A binder for a mixed surface: reading helix substitutions one at a time

The target is the ribosomal subunit interface protein from an unclassified Candidatus Peregrinibacteria, or possibly one domain of it. The site is a chemical patchwork. Its strands show greasy and aromatic side chains, L69 and Y71, right beside polar and charged ones: Q40, D42, H44, K60, S62 and S64. Loops at the edge add S38, P66, N67 and F75. A binder has to cover the greasy part without stranding polar groups, and satisfy the polar part without burying loose charge.

Target sequence: MNINFHAKNITLNPEHEEYIRHKLEHLTRLSAHLQDDSVQCDVHIEKGHDKSHGSHVEMKVSISVPNNLLYAEVFDSLQVTEAIDLLVDKLKHQIEKYKTKQ

The binder is a 92-residue minibinder made of three helices. Helices 1 and 3 face the target; helix 2 makes no listed contact with it.

Starting binder sequence: SREELDAAVQVLAERLMKAKQALKEKYKDAKTEAEYKKAAKELEKALEKVLKEVIKENSGESEEAKKSLRDAYEVMKSTLLKKLEVELKNNN

Backbone model:
Amino acid sequence: MNINFHAKNITLNPEHEEYIRHKLEHLTRLSAHLQDDSVQCDVHIEKGHDKSHGSHVEMKVSISVPNNLLYAEVFDSLQVTEAIDLLVDKLKHQIEKYKTKQ
Amino acid sequence: SREELDAAVQVLAERLMKAKQALKEKYKDAKTEAEYKKAAKELEKALEKVLKEVIKENSGESEEAKKSLRDAYEVMKSTLLKKLEVELKNNN
């Protein structure tokens, strides 16, 4: 899996980047389709500007597997680790649907 | 609703992937940088047409929901353009 990070209004420290990589690489153990060398993964992270509720994290993940495009997003996380944990749960659900469709 | 937006995002993802697979087949014998660039330009146009169709099919949704579809599209487009480039250069 080739993982590309795109950050806006936030600087990812190495600890957060490694946490995200670990979570996404763990997904590859759930399906052989995610283990293909050509799998492309884009991670978009943005610090939001909502004046009403202060700073928040938006995260979007797109994964191209051989015959499917997986996509998940979250908008209202307090921090990067919470955002990726929620996204991984959503992606796990989509992986299960993908496996049953074959 | 959230459920309707999630469904529209899934329809978008499925149709964008189909467009990428069509371009992969069309350009399966590409060997030059000019051919790779042409394939990327054609894919970009095909993906934009898919977005316009999905937006039209969801014309009754709020402007916030349509913006969410466009935002998701930009992320998925970036992924698919990279995937096509890798596939063509690896001759897959």

Structures and outcomes alike are computed, not measured: every effect reported here rests on how favorably a structure prediction model rates the interface. The starting binder is the first parent, and each variant is compared with the parent of the moment.

1. Helix 3 of the binder carries V75 and M76 side by side at the middle of the interface. What does the variant V75→H + M76→W do?
Result: It is expected to be a much weaker binder, so the parent stays. In the parent, V75 sits against the target's H44, K60 and Y71, and M76 against L69 and Y71. Neither new side chain has a trustworthy modelled position, so contacts cannot explain the drop, and the two substitutions cannot be told apart.

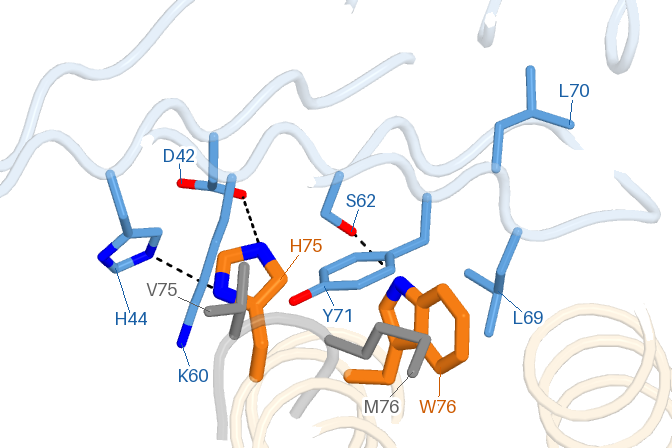
Close-up of V75→H + M76→W, with the old side chains in gray, the new ones in orange and target residues including H44, K60, L69 and Y71 in blue. The close-ups each come from a single predicted structure, whose polar contacts are dashed; the text follows the consensus of the predictions, so the two can differ.

2. Position 75 is tested again, now with a residue from helix 1. What does Q21→W + V75→N do?
Result: Computed binding goes down by a large margin, and the parent is kept. Q21 hydrogen-bonds to the target's N67, while V75 lies against H44, K60 and Y71. Again the new side chains cannot be placed reliably. Asparagine's polarity may suit the space beside Y71 poorly, but the tryptophan could equally be at fault.

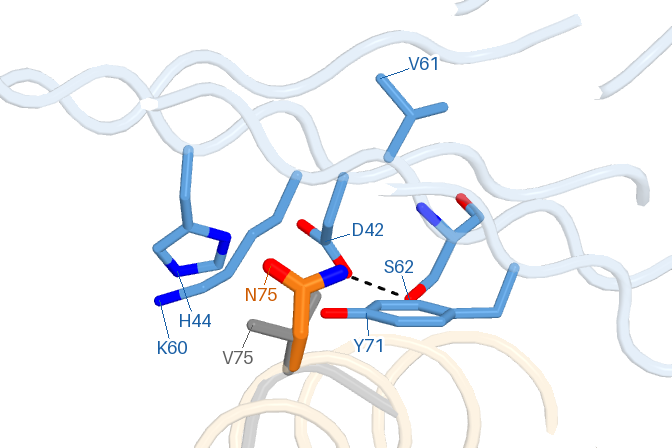
Close-up of V75→N beside the target's H44, K60, S62 and Y71.

3. S68 is near the start of helix 3, at the rim of the site, and N92 is the binder's last residue. What does S68→R + N92→Q do?
Result: This variant comes out ahead in the prediction and becomes the new parent. S68 only grazes the target's F75; R68 lies along F75 and forms a salt bridge with E73. Residue 92 has no steady target contact before or after. The likely reason is arginine's length and positive charge next to an acidic residue, though the substitutions were made together. Elsewhere, Q10 gains a hydrogen bond to the backbone of Y71, and K82 loses one to H6.

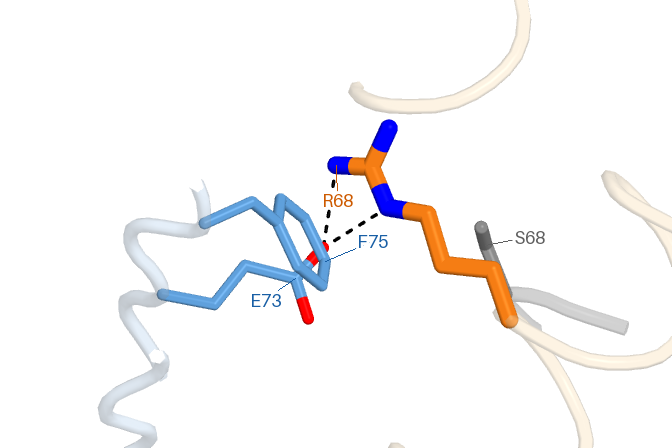
Close-up of S68→R with the target's E73 and F75.

4. M76 returns, this time alone. What does M76→F do?
Result: Predicted affinity is far lower, and the parent stands. Yet F76 still touches the same two target residues as M76, L69 and Y71. Some contacts appear nearby, such as S78 to D42, while others vanish, including Q10's hydrogen bond to the backbone of Y71 and E14's salt bridge with K101. This list does not account for so large a loss. A stiff ring may simply fit less well than a flexible methionine.

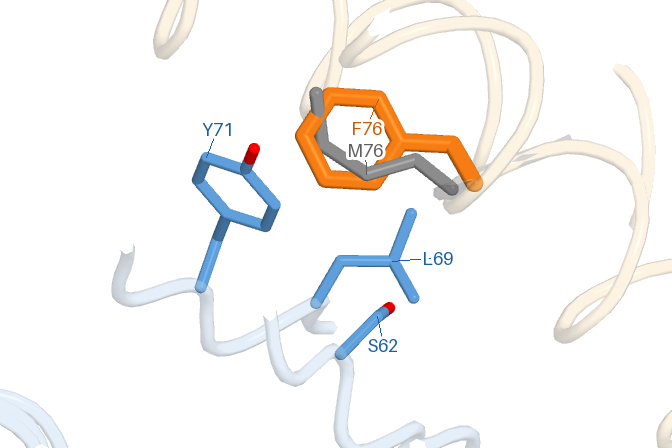
Close-up of M76→F with the target's S62, L69 and Y71.

5. Position 75 has K60 for a neighbor, so a negative charge might look attractive. What does V75→E do?
Result: It is predicted to bind much worse, and the parent is retained. E75 still lies against the target's H44, K60 and Y71, but no salt bridge with K60 appears, and Q10 loses its hydrogen bond to the backbone of Y71. The probable cause is the cost of placing a charge where a small greasy side chain had been.

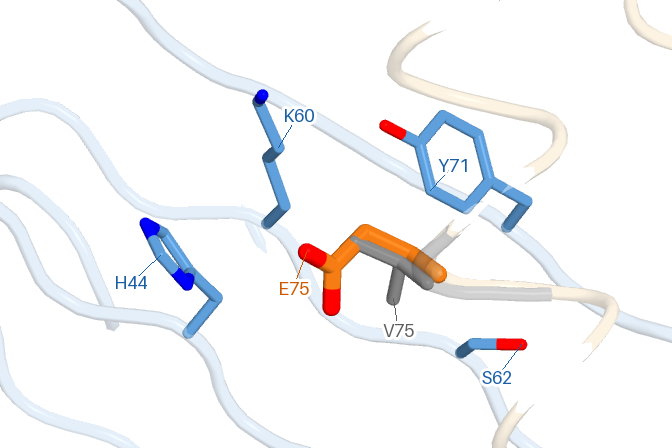
Close-up of V75→E with the target's H44, K60, S62 and Y71.

6. E14 is on helix 1. What does E14→Q, which removes its charge but nearly keeps its size, do?
Result: Predicted affinity is about level with the parent's, so the parent remains. E14 forms a salt bridge with the target's K101; Q14 has no steady target contact. Losing this pairing costs nothing noticeable in the prediction, perhaps because such a bridge is worth little at the edge of the site.

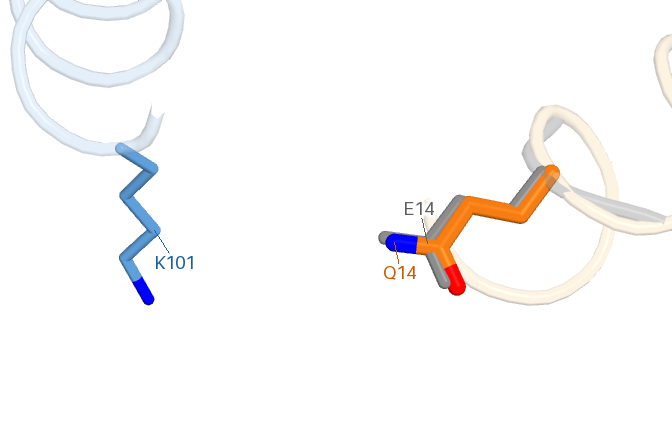
Close-up of E14→Q near the target's K101.

7. Q21 is further along helix 1. What does Q21→L, a swap of polar for greasy, do?
Result: The prediction shows no real difference, and the parent is unchanged. Q21's hydrogen bond to the target's N67 disappears, and L21 only skims P66 and N67. Any small greasy gain may offset the lost hydrogen bond, but the contacts do not settle it.

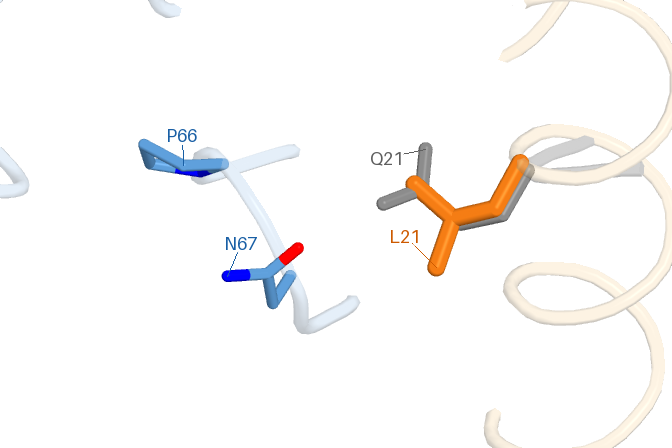
Close-up of Q21→L with the target's P66 and N67.

8. The arginine at 68 is now part of the parent. What does Q10→L + R68→Q do?
Result: The variant falls behind in the prediction, so the parent keeps both residues. Q10 gives up its hydrogen bond to the backbone of the target's Y71, and L10 makes only slight contact with Q94. Q68 keeps F75 but loses E73 and the salt bridge. Both changes remove a polar interaction, which may explain the drop, but their shares cannot be separated.

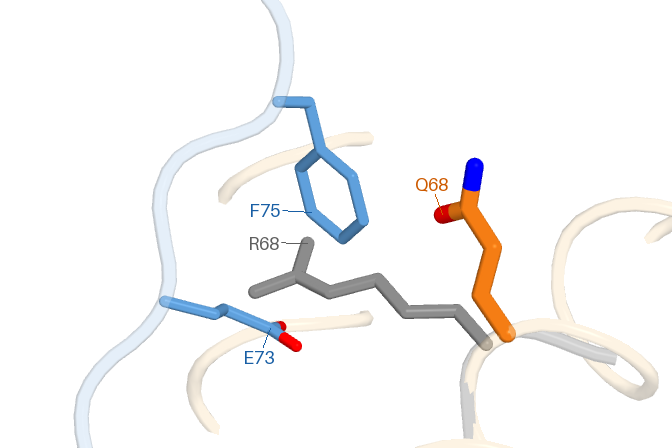
Close-up of R68→Q with the target's E73 and F75.

9. D71 is on helix 3, one turn after R68. What does Q21→L + D71→E do?
Result: Computed binding stays about where it was, and the parent is kept. L21 again has only light contact with the target's P66 and N67. The longer E71 reaches K60 and forms a salt bridge, where D71 only approached it. Meanwhile R68 loses its salt bridge with E73. One charge pair gained and one lost may roughly cancel.

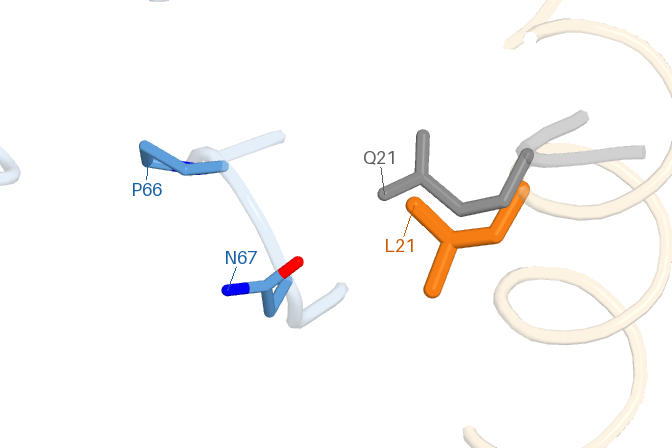
Close-up of Q21→L, from the variant Q21→L + D71→E, with the target's P66 and N67.

10. L23 is on helix 1, and K83 is toward the end of helix 3. What does L23→E + K83→Q do?
Result: It is expected to be a stronger binder and becomes the new parent. Residue 23 has no steady target contact in either form. K83 hydrogen-bonds to the target's S38, side chain and backbone, and also touches Q40 and S64. Q83 hydrogen-bonds to the backbones of S38 and Q40 and stays against Q40 and S64. A neutral, polar side chain may suit these uncharged neighbors better than lysine, but L23→E could contribute too.

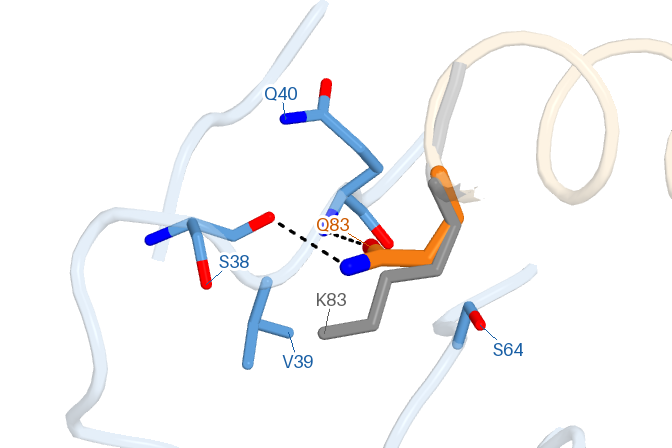
Close-up of K83→Q with the target's S38, V39, Q40 and S64.

11. E35 is on helix 2, away from the target. What does E35→D do?
Result: Predicted affinity barely moves, and the parent stays. Neither the old nor the new side chain has a steady target contact. The charge is the same and only the length differs, so little effect is unsurprising.

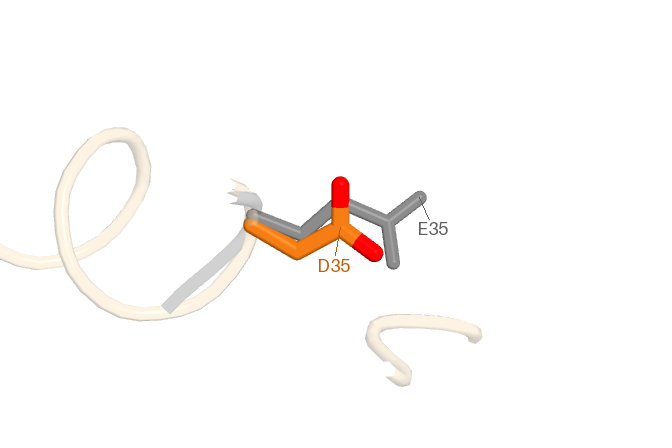
Close-up of E35→D, with no target residue near enough to be drawn.

12. M76 and S78 are close together on helix 3. What does M76→S + S78→Y do?
Result: The variant is predicted to bind about as well as the parent, which is kept. M76 leaves the target's L69 and Y71, and S76 hydrogen-bonds to S62 instead. Y78 settles against H6 and D42, where S78 had only slight contact with D42. D71 gains a salt bridge with K60, but Q83 loses its hydrogen bonds to the backbones of S38 and Q40. New contacts may be paying for lost ones; the pair does not show what either substitution does alone.

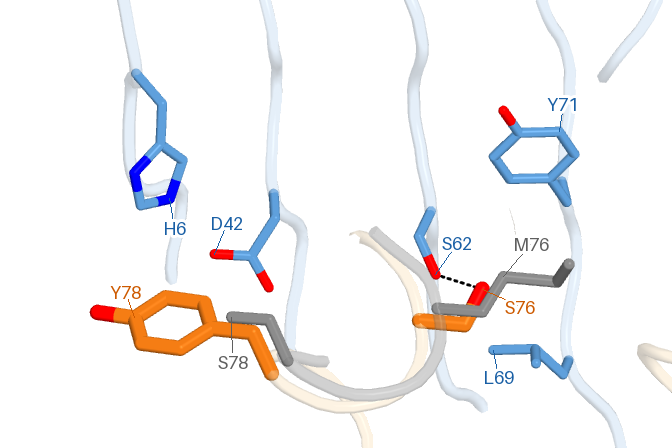
Close-up of M76→S + S78→Y with the target's H6, D42, S62, L69 and Y71.

13. K20 is on helix 1 and A72 on helix 3. What does K20→R + A72→L do?
Result: Computed binding is essentially flat, so the parent holds. R20 hydrogen-bonds to the target's S64 and to the backbones of V65, P66 and N68, where K20 merely brushed S64. L72 moves from Y71 to K60, and Q10 loses its hydrogen bond to the backbone of Y71. More hydrogen bonds do not bring a better prediction here; the losses around Y71 may be the reason.

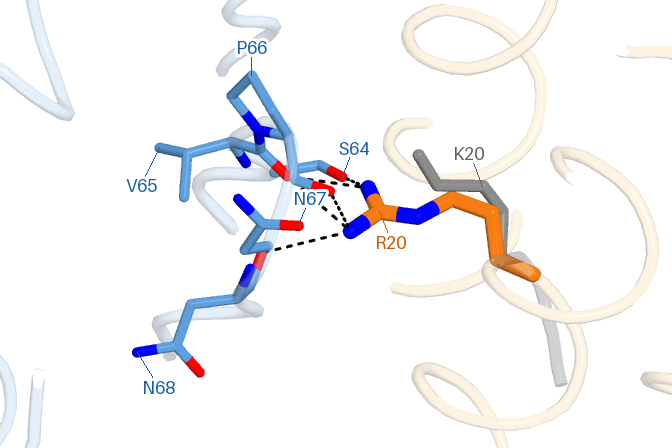
Close-up of K20→R with the target's S64, V65, P66, N67 and N68.

14. D6 is near the start of helix 1, with its negative charge close to the target's E73. What does D6→E do?
Result: No meaningful change is predicted, and the parent remains. The longer E6 forms a salt bridge with the target's K90, and the like-charge closeness to E73 is no longer seen. Both look helpful on paper, so the contacts do not explain the flat outcome.

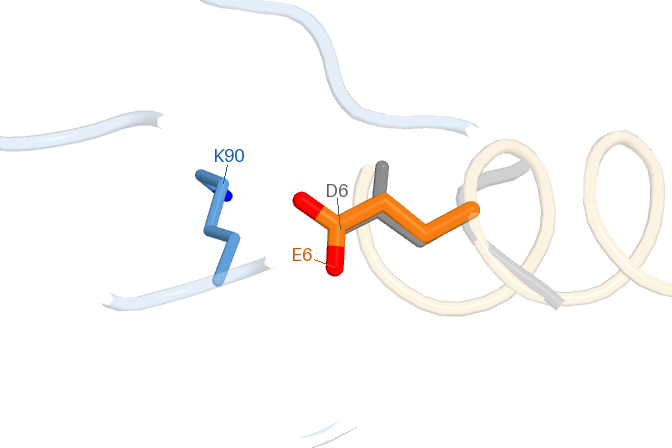
Close-up of D6→E with the target's K90.

15. S78 is tested alone on helix 3. What does S78→G, which removes the side chain, do?
Result: Predicted affinity is higher, and this variant becomes the parent. Contact with the target's D42 is slight both before and after, so position 78 itself explains little. The changes lie further along the helix: Q83 trades its hydrogen bonds to the backbones of S38 and Q40 for one to the backbone of V65, and both Q83 and E87 now rest against S38. The smaller residue may allow this shift, but that is a guess.

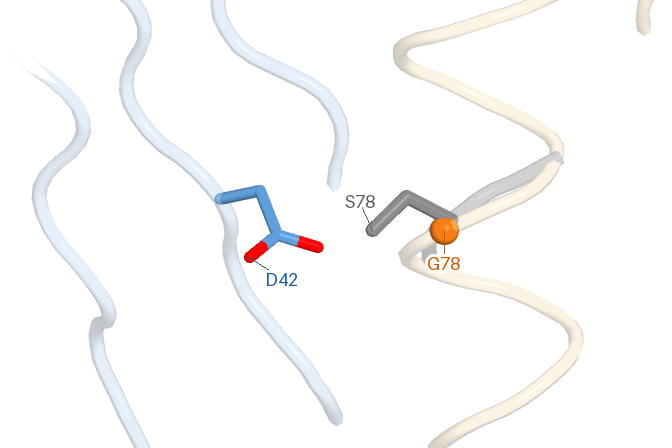
Close-up of S78→G near the target's D42.

16. K82 is on helix 3, beside an acidic target residue. What does K82→Q do?
Result: The prediction puts it level with the parent, which is kept. K82 lies against the target's Q40 and forms a salt bridge with D42. Q82 keeps Q40 but loses the bridge. Contact with Q40 may be enough here, since losing the charge pair has no clear cost.

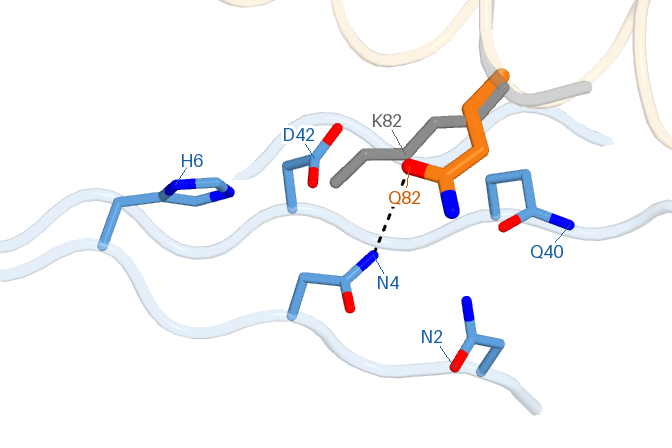
Close-up of K82→Q with the target's N2, N4, H6, Q40 and D42.

The overall best design is therefore the parent from S78→G. It carries S68→R, N92→Q, L23→E, K83→Q and S78→G, and is predicted to bind far better than the starting binder.

Final binder sequence: SREELDAAVQVLAERLMKAKQAEKEKYKDAKTEAEYKKAAKELEKALEKVLKEVIKENSGESEEAKKRLRDAYEVMKGTLLKQLEVELKNNQ

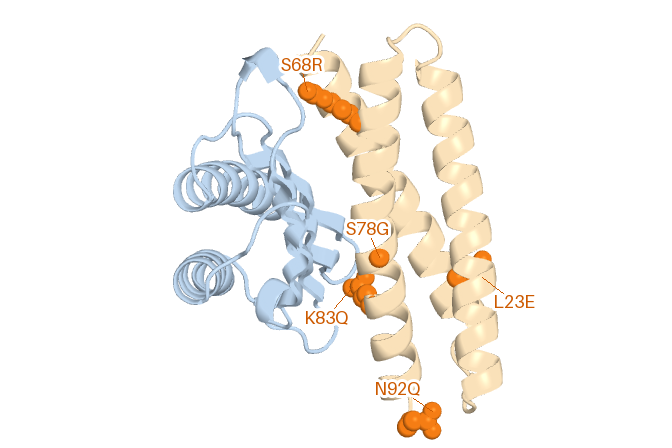
The whole final complex, with the target in pale blue, the binder in pale orange and the side chains that differ from the start as orange spheres.

What this target wants from a binder

The predictions favor a greasy center on helix 3. V75, against H44 and Y71, is best left small and greasy: the polar or charged replacements H, N and E all come with large predicted losses, though only E was tried alone. At 76, methionine suits L69 and Y71. Phenylalanine alone is much worse, while serine is tolerated when Y78 comes with it. V9, A13, M17 and L80 add greasy contacts that were never tested.

Around that center, polar side chains seem to work best when matched to their neighbors. Near S38, Q40, S64 and V65, position 83 appears to favor neutral glutamine over lysine, though L23→E came with it. At the rim, arginine at 68 looks useful beside F75 and E73, though it was always changed with a partner. Its salt bridge is not clearly the key, since one variant loses it at no predicted cost and the final model does not list it. At 78, glycine is favored over serine, for reasons the contacts leave open.

Charge pairs deserve caution: losing the one at E14 or K82 makes no clear predicted difference, and gaining one at D6 does not help. What to avoid, on these predictions, is polarity or charge at 75, an aromatic ring at 76, and counting new contacts as proof of better binding.